Scientist: A tryptophan sits on a strand at this site, with helices nearby. The target is an endonuclease domain-containing protein from Candidatus Binatus sp., possibly just one domain.

Target: MPSSESSHETARKLRRQQTAAEQILWRHLRGRRICNAKFRRQFPIGPYFTDFCSIERRVIVELDGSQHADHSGDDEVRTSYLISRGYLVLRFWNDQVLKSADAVLAGIEKVLSLDSSES

Starting nanobody, numbered sequentially: QVQLQESGGGLVQAGESLRLSCAASGGFSSLKQMGWFRQAPGKEREFVASIASFRNIDYAMDFVKGRFTISRDNSKNTLYLQMNSLKPEDTAVYYCAAHKSRTLYFNDRDYDYWGQGTQVTVSS

Computed backbone of the complex, before any changes:
């Protein structure tokens, strides 16, 4: 038996969870549904791709996988760059979206509501 | 070194309110996001609420749909959690936590400073 079959199934499950979380969030962010904010998916800022980005609101929403990725140094460099471009960055775990989508969306809405009074 | 200490937990009846406090020492002004997590018996620790500073504006957020209000008093180096309309499912140990990053984190592994926790028990 190939040595990677259990690992292969685990990777497929994790990707389905990530895709499902992204779809749930996008369903509610698209079409200016939350605070009339325009979000774009997989939007590039400099050398980085962001999961969801509202350019005019300067808000980025990132979904983080449950894998034990070693991102500590690279994540901080990426985050510092996005913040230097004026973006407020929110990061959620995929399982938070899957388990408590309403709470995640309420958090995003709260941030957007506070920002909308600044222009 | 930043140190956090929670207080204000206790036993209350469902529907009642309770205010938690978190006193910070050793660098309160350097903390960019402070928040509350809770852990019920047999469950993983979960995010409850946070307040964060970005461009000199405080952003307050909660995951309990407006039943909890988070605030901070910089003159007292204290974070507060006002918990209203308490339900038995709010029963947990509540932890104060903080970090110095300007990213808004909602996962406990991203928080650097933790208190020892205060028990909140809501009876029916």
């Amino acid at each position: 038996m190939p040595s990677s079959e259990s690992s292969h199934e685990t990777a497929r499950k994790l990707r389905r969870q990530q895709t499902a979380a992204e779809q749930i969030l996008w369903r509610h962010l698209r079409g200016r549904r939350i605070c009339n904010a325009k979000f774009r998916r997989q939007f590039p800022i400099g050398p980085y791709f962001t999961d969801f980005c509202s350019i005019e609101r300067r808000v980025i929403v990132e979904l983080d996988g449950s894998q034990h990725a070693d991102h500590s140094g690279d994540d901080e460099v990426r985050t510092s760059y996005l913040i230097s471009r004026g973006y407020l960055v929110l990061r959620f775990w995929n399982d938070q979206v899957l388990k408590s989508a309403d709470a995640v969306l309420a958090g995003i809405e709260k941030v957007l509501s506070l920002d909308s009074s600044e222009s | 070194q930043v140190q956090l200490q929670e207080s204000g937990g206790g036993l209350v009846q469902a529907g009642e309110s309770l205010r938690l406090s978190c006193a910070a020492s050793g660098g309160f002004s350097s903390l960019k996001q402070m928040g509350w997590f809770r852990q019920a018996p047999g469950k993983e620790r979960e995010f409850v609420a946070s307040i964060a500073s970005f461009r000199n504006i405080d952003y307050a957020m909660d995951f309990v749909k407006g039943r909890f209000t988070i605030s901070r008093d910089n003159s007292k180096n204290t974070l507060y959690l006002q918990m209203n309309s308490l339900k038995p499912e709010d029963t947990a140990v509540y932890y104060c936590a903080a970090h110095k990053s300007r990213t808004l984190y909602f996962n406990d592994r991203d928080y650097d400073y933790w208190g020892q926790g205060t028990q909140v028990t809501v009876s029916s």

Colleague: All structures and binding effects here come from computation, not experiment. Edited residues are the nanobody's, and their partners are the target's. The reference is the best design so far.

Scientist: What about I57M with F106L? Ile57 in CDR2 touches Glu118. Phe106 in CDR3 covers Leu90 and Phe92, and its backbone hydrogen-bonds to Gln96.

Colleague: The modelled interface deteriorates sharply, leaving no reliable pose. Leucine may fill that hydrophobic patch less well than a ring.

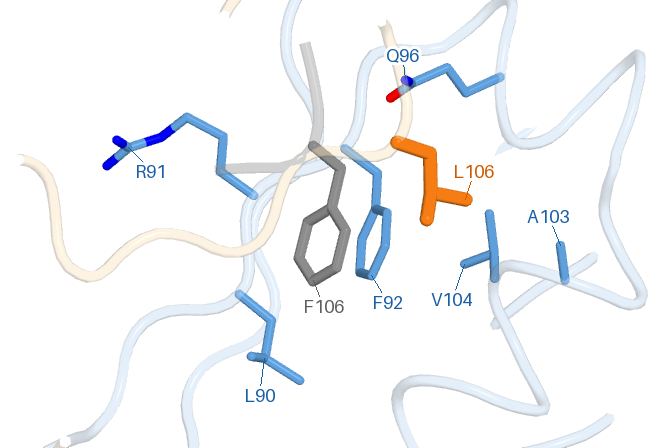
F106L near target Leu90 and Phe92, with the old side chain gray, the new orange and the target blue. Only one of the repeated predictions is pictured each time, with dashes for its possible hydrogen bonds; the text counts only contacts that most of the models share.

Scientist: And Y59H with N107W? Tyr59 contacts Leu88, Val111 and Leu114 and hydrogen-bonds to Asp115; Asn107 touches Trp93.

Colleague: Computed binding is about unchanged, so the reference stays. His59 keeps only Leu114, while Trp107 reaches Gln96, Ser100 and Ala103. Gains may offset losses.

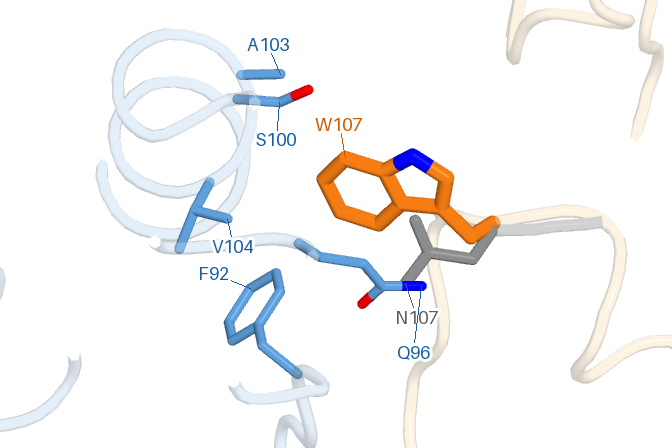
N107W near target Gln96, Ser100 and Ala103.

Scientist: Y59N with L104K? Leu104 rests on Leu88 and Leu90, pairing backbones with Val89 and Arg91.

Colleague: That ranks far worse, without a dependable pose. Burying lysine's charge among leucines is probably costly, and asparagine also removes a ring.

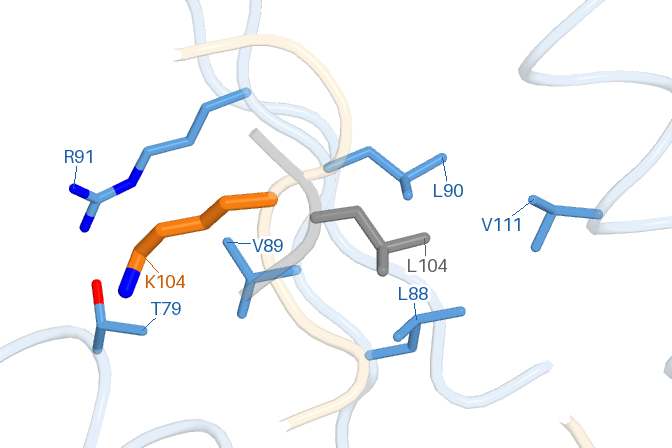
L104K near target Leu88 and Leu90.

Scientist: I57Y and N107L, at the Glu118 and Trp93 contacts?

Colleague: The predicted effect is negative. Tyr57 still touches Glu118, but Leu107 moves to Gln96, which loses its hydrogen bond to the binder's Phe106. The cause is unclear.

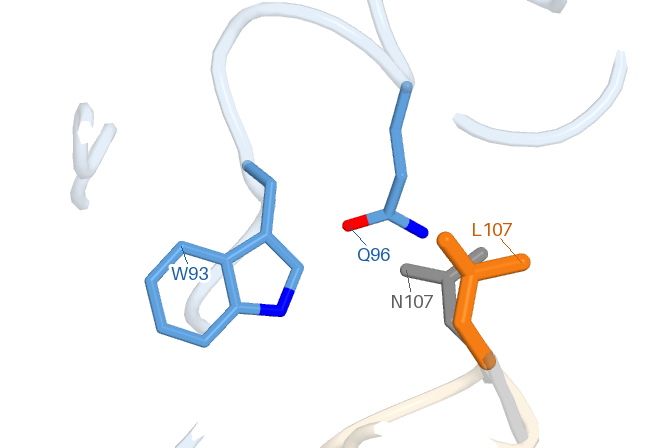
N107L near target Trp93 and Gln96.

Scientist: T103V with N107S? Thr103 lies against Val89 and Arg91, and Asn107 against Trp93.

Colleague: The modelled interface improves, making this the reference. Val103 adds Thr79, while Ser107 only grazes Trp93 and Gln96. Swapping a hydroxyl for a methyl plausibly suits Val89's nonpolar surroundings. The Gln96 bond goes here too, so it seems dispensable.

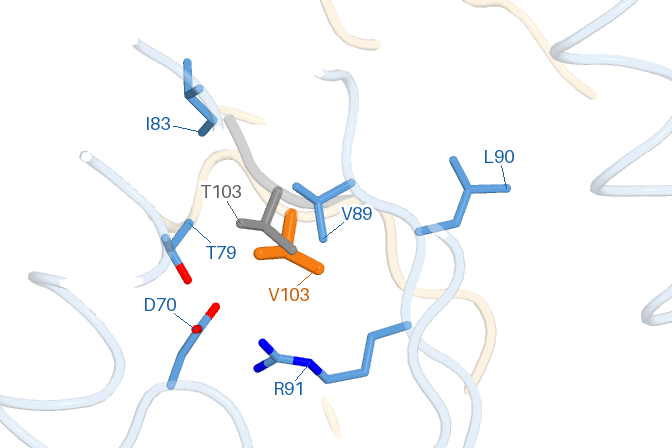
T103V near target Thr79, Val89 and Arg91.

Scientist: F54G, R55S and S101E? Phe54 covers Ile83, Gly86, Tyr87 and Leu88. Arg55 now only brushes Asp115 and a few others, and Ser101 skims Asp70.

Colleague: Computed binding goes down steeply, and no pose is trustworthy. Glycine strips away hydrophobic packing, and glutamate might repel Asp70.

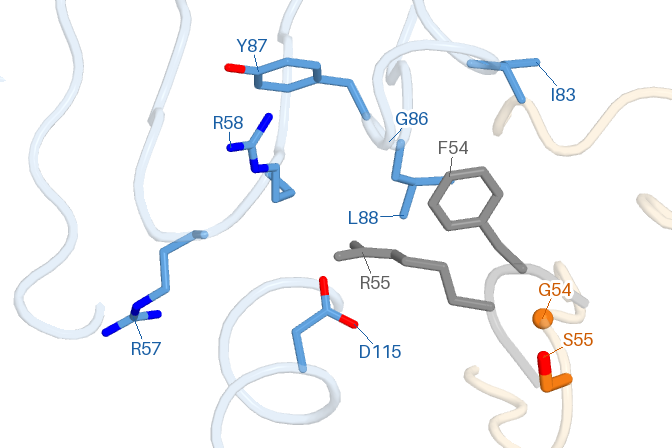
F54G and R55S near target Ile83, Leu88 and Asp115.

Scientist: R102V with R109F? Arg102 hydrogen-bonds to Ser80 and touches Ile83; Arg109 lies on Trp93 and forms a salt bridge with Asp95.

Colleague: They are predicted to destabilize the complex greatly. The pose shifts, Val102 keeps only Ile83, and Phe109 moves to His71. Losing both arginines' polar links probably matters.

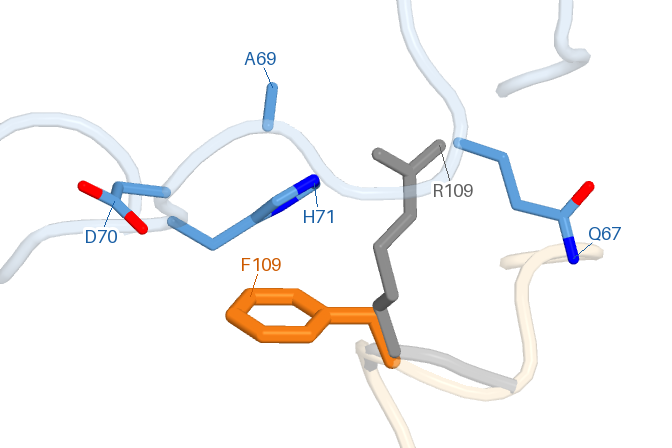
R109F near target His71.

Scientist: F54N, R55Q and R109K, at the Ile83 patch, its rim and Asp95?

Colleague: The variant ranks far worse. Lys109 keeps both partners, but Asn54 and Gln55 hardly reach the target. I suspect lost hydrophobic cover at 54.

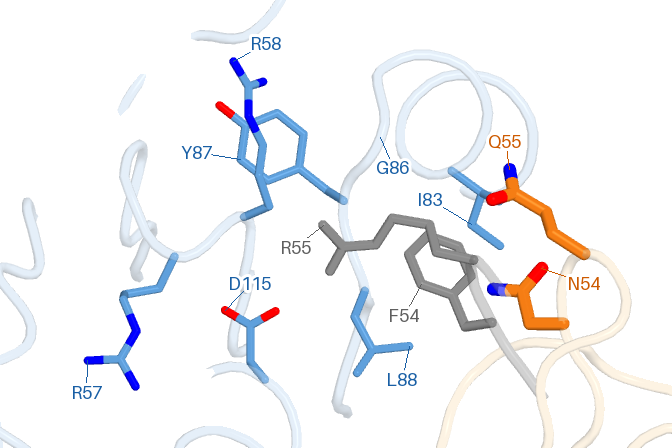
F54N and R55Q near target Ile83 and Leu88.

Scientist: I57K, Y105W and F106M? Ile57 now lacks a steady partner, Tyr105 touches Asp70 and Arg91, and Phe106 covers Leu90 and Phe92.

Colleague: The predicted effect is strongly negative. Lys57 merely brushes Asp115 and Glu118, and Trp105 loses Asp70. Met106 trades Leu90 for Ala103 and Val104, perhaps fitting less well than the ring.

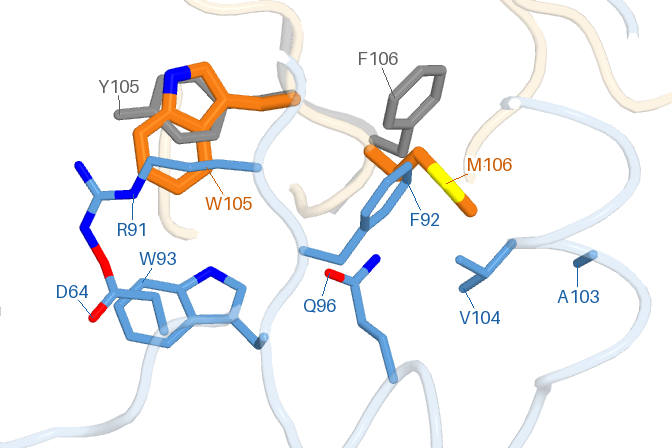
F106M and Y105W near target Arg91, Phe92 and Ala103.

Scientist: Y59R with L104Y? Tyr59 meets Leu88, Val111 and Asp115; Leu104 sits on the strand's two leucines.

Colleague: Computed binding goes down a long way, although Arg59 forms salt bridges with Asp115 and Glu118 and Tyr104 keeps the strand contacts. Exposed charge pairs may not repay lost hydrophobic packing.

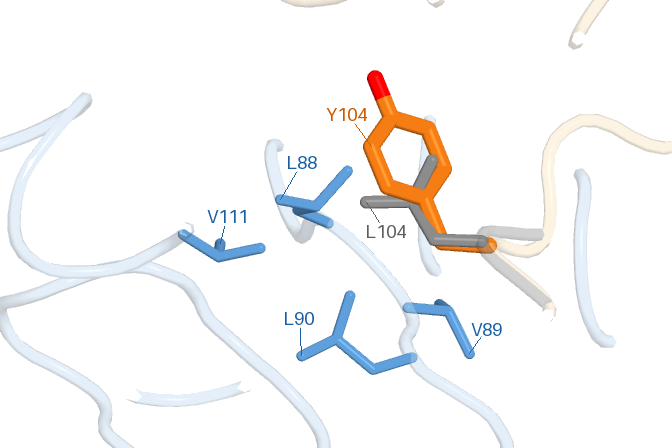
L104Y near target Leu88 and Leu90.

Scientist: M34T, F54L and R55Q? Met34 in CDR1 has no regular partner, Phe54 covers the Ile83 patch, and Arg55 skirts it.

Colleague: This ranks better and becomes the reference. Thr34 stays clear of the target, and Leu54 and Gln55 touch it only lightly. The binder's Asp62 gains a backbone hydrogen bond with Lys110, but the contacts don't fully explain the gain. R55Q appears in a losing variant too, so alone it cannot explain that loss.

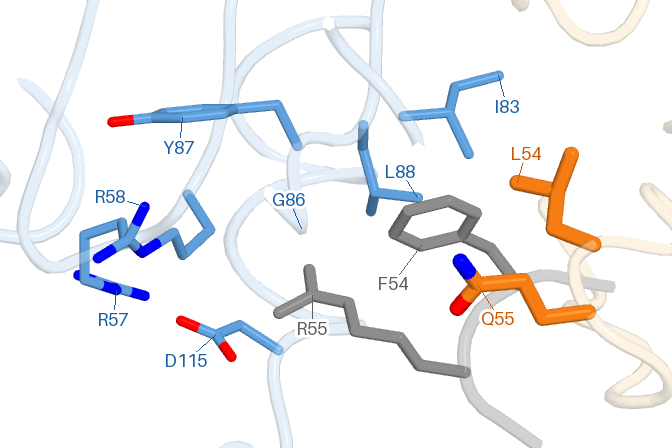
F54L and R55Q near target Ile83 and Leu88.

Scientist: V103L, L104I and R109Y? Val103 touches Thr79, Val89 and Arg91; Leu104 now rests on Leo90 and Val111; Arg109 holds Trp93 and Asp95.

Colleague: The modelled interface deteriorates severely, with no convincing pose. Tyrosine cannot make the salt bridge, and leucine may crowd position 103.

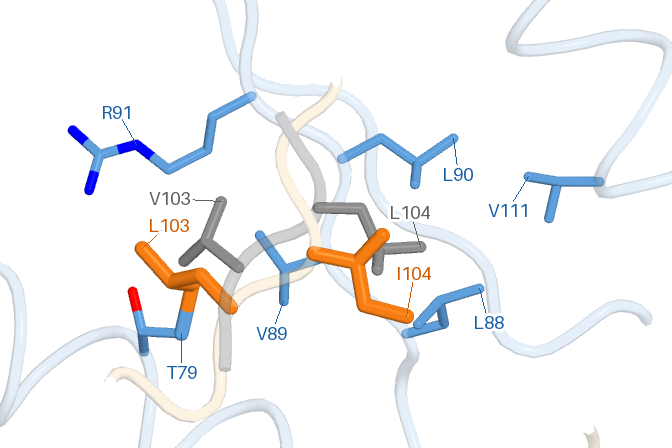
L104I and V103L near target Val89, Leu90 and Arg91.

Scientist: L104Y, F106H and D110N? Leu104 and Phe106 flank Leu90, and Asp110 hydrogen-bonds to Trp93.

Colleague: They are predicted to destabilize the complex heavily, and the pose becomes uncertain. Polar groups probably suit the Leu90 patch poorly, and asparagine may be a weaker acceptor for Trp93.

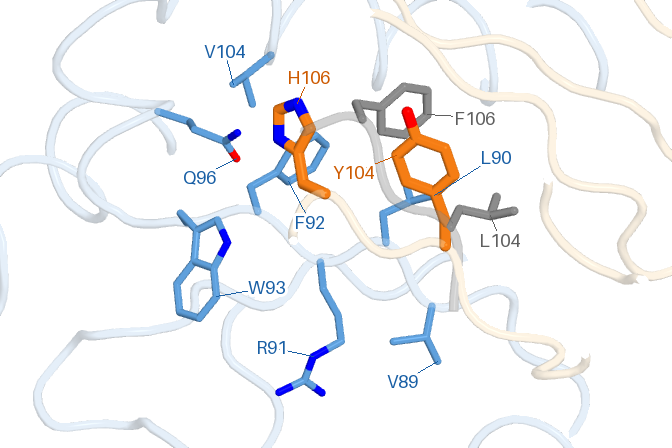
F106H and L104Y near target Leu90 and Phe92.

Scientist: Y59F with L104I? Tyr59 now touches only Leu114, and Leu104 touches Leu90 and Val111.

Colleague: Computed binding goes up, giving a new reference. Phe59 adds Lys110, and Ile104 contacts Leu88 and Leu90 while keeping the backbone pairing. Tyr59's hydroxyl has no bond left to lose, and branched isoleucine favors strands, so either edit could help. The earlier loss involving L104I probably reflects its companions.

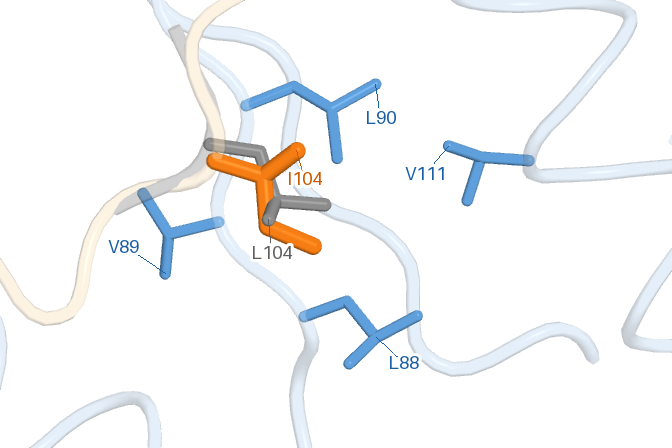
L104I near target Leu88, Val89 and Leu90.

Scientist: F59Q with D110W? Phe59 lies on Lys110 and Leu114, and Asp110 bonds to Trp93.

Colleague: The variant ranks far worse. Gln59 keeps only Leu114. Trp110 spreads over Asp64, Ala69, Arg91 and Trp93 but loses the hydrogen bond. The extra surface apparently cannot offset these losses.

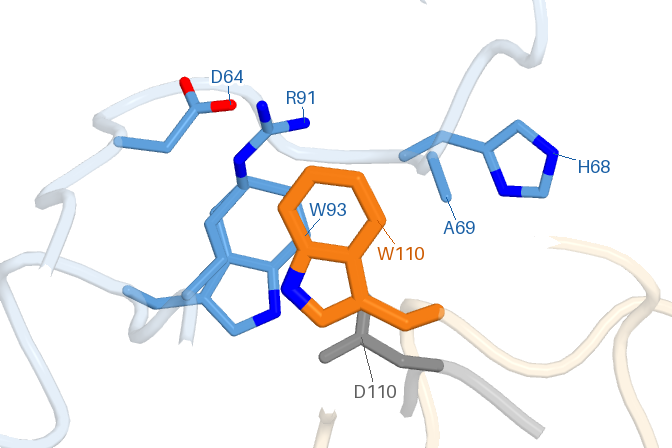
D110W near target Asp64, Arg91 and Trp93.

Scientist: Q55V with D58M? Gln55 touches Leu88, and Asp58 grazes Leu114.

Colleague: The predicted effect is negative. Val55 keeps Leu88, and Met58 barely reaches Lys110. The binder's Phe59 slips off Leu114 and its Ala60 loses a backbone bond to Lys110, which may explain the drop.

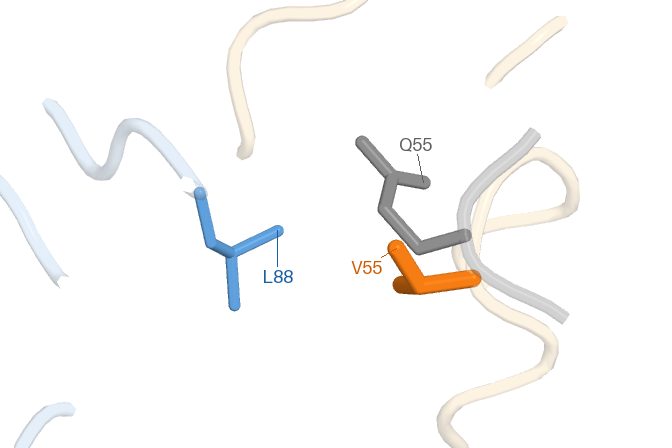
Q55V beside target Leu88.

Scientist: Which design is best overall?

Colleague: The reference carrying M34T, F54L, R55Q, Y59F, T103V, L104I and N107S. It ranks far better than the start, with a confidently predicted interface.

Final sequence: QVQLQESGGGLVQAGESLRLSCAASGGFSSLKQTGWFRQAPGKEREFVASIASLQNIDFAMDFVKGRFTISRDNSKNTLYLQMNSLKPEDTAVYYCAAHKSRVIYFSDRDYDYWGQGTQVTVSS

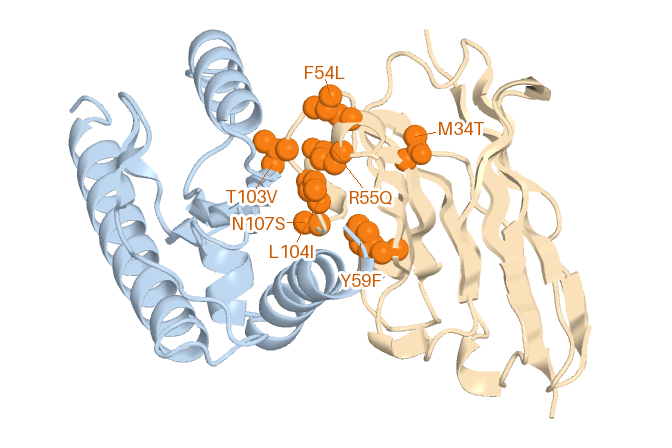
The final complex, with the target pale blue, the binder pale orange and changed side chains as orange spheres.

Scientist: So what does this target want?

Colleague: The predictions favor a CDR3 backbone paired with the target's Val89 and Arg91, with valine at binder position 103, isoleucine or leucine at 104 and phenylalanine at 106 covering the strand's hydrophobic face. Around that, they favor keeping Arg102 for Ser80, Arg109 for Asp95 and Trp93, and Asp110 for Trp93, with a small serine at 107. In CDR2, they favor a hydrophobic residue at 54 by Ile83 and a ring at 59 on Leu114.

They disfavor charged or polar side chains at 104, replacing Phe106, glycine or asparagine at 54, and trading the polar links of 109 and 110 for aromatic bulk. Every variant combines edits, so each single-position preference remains an inference.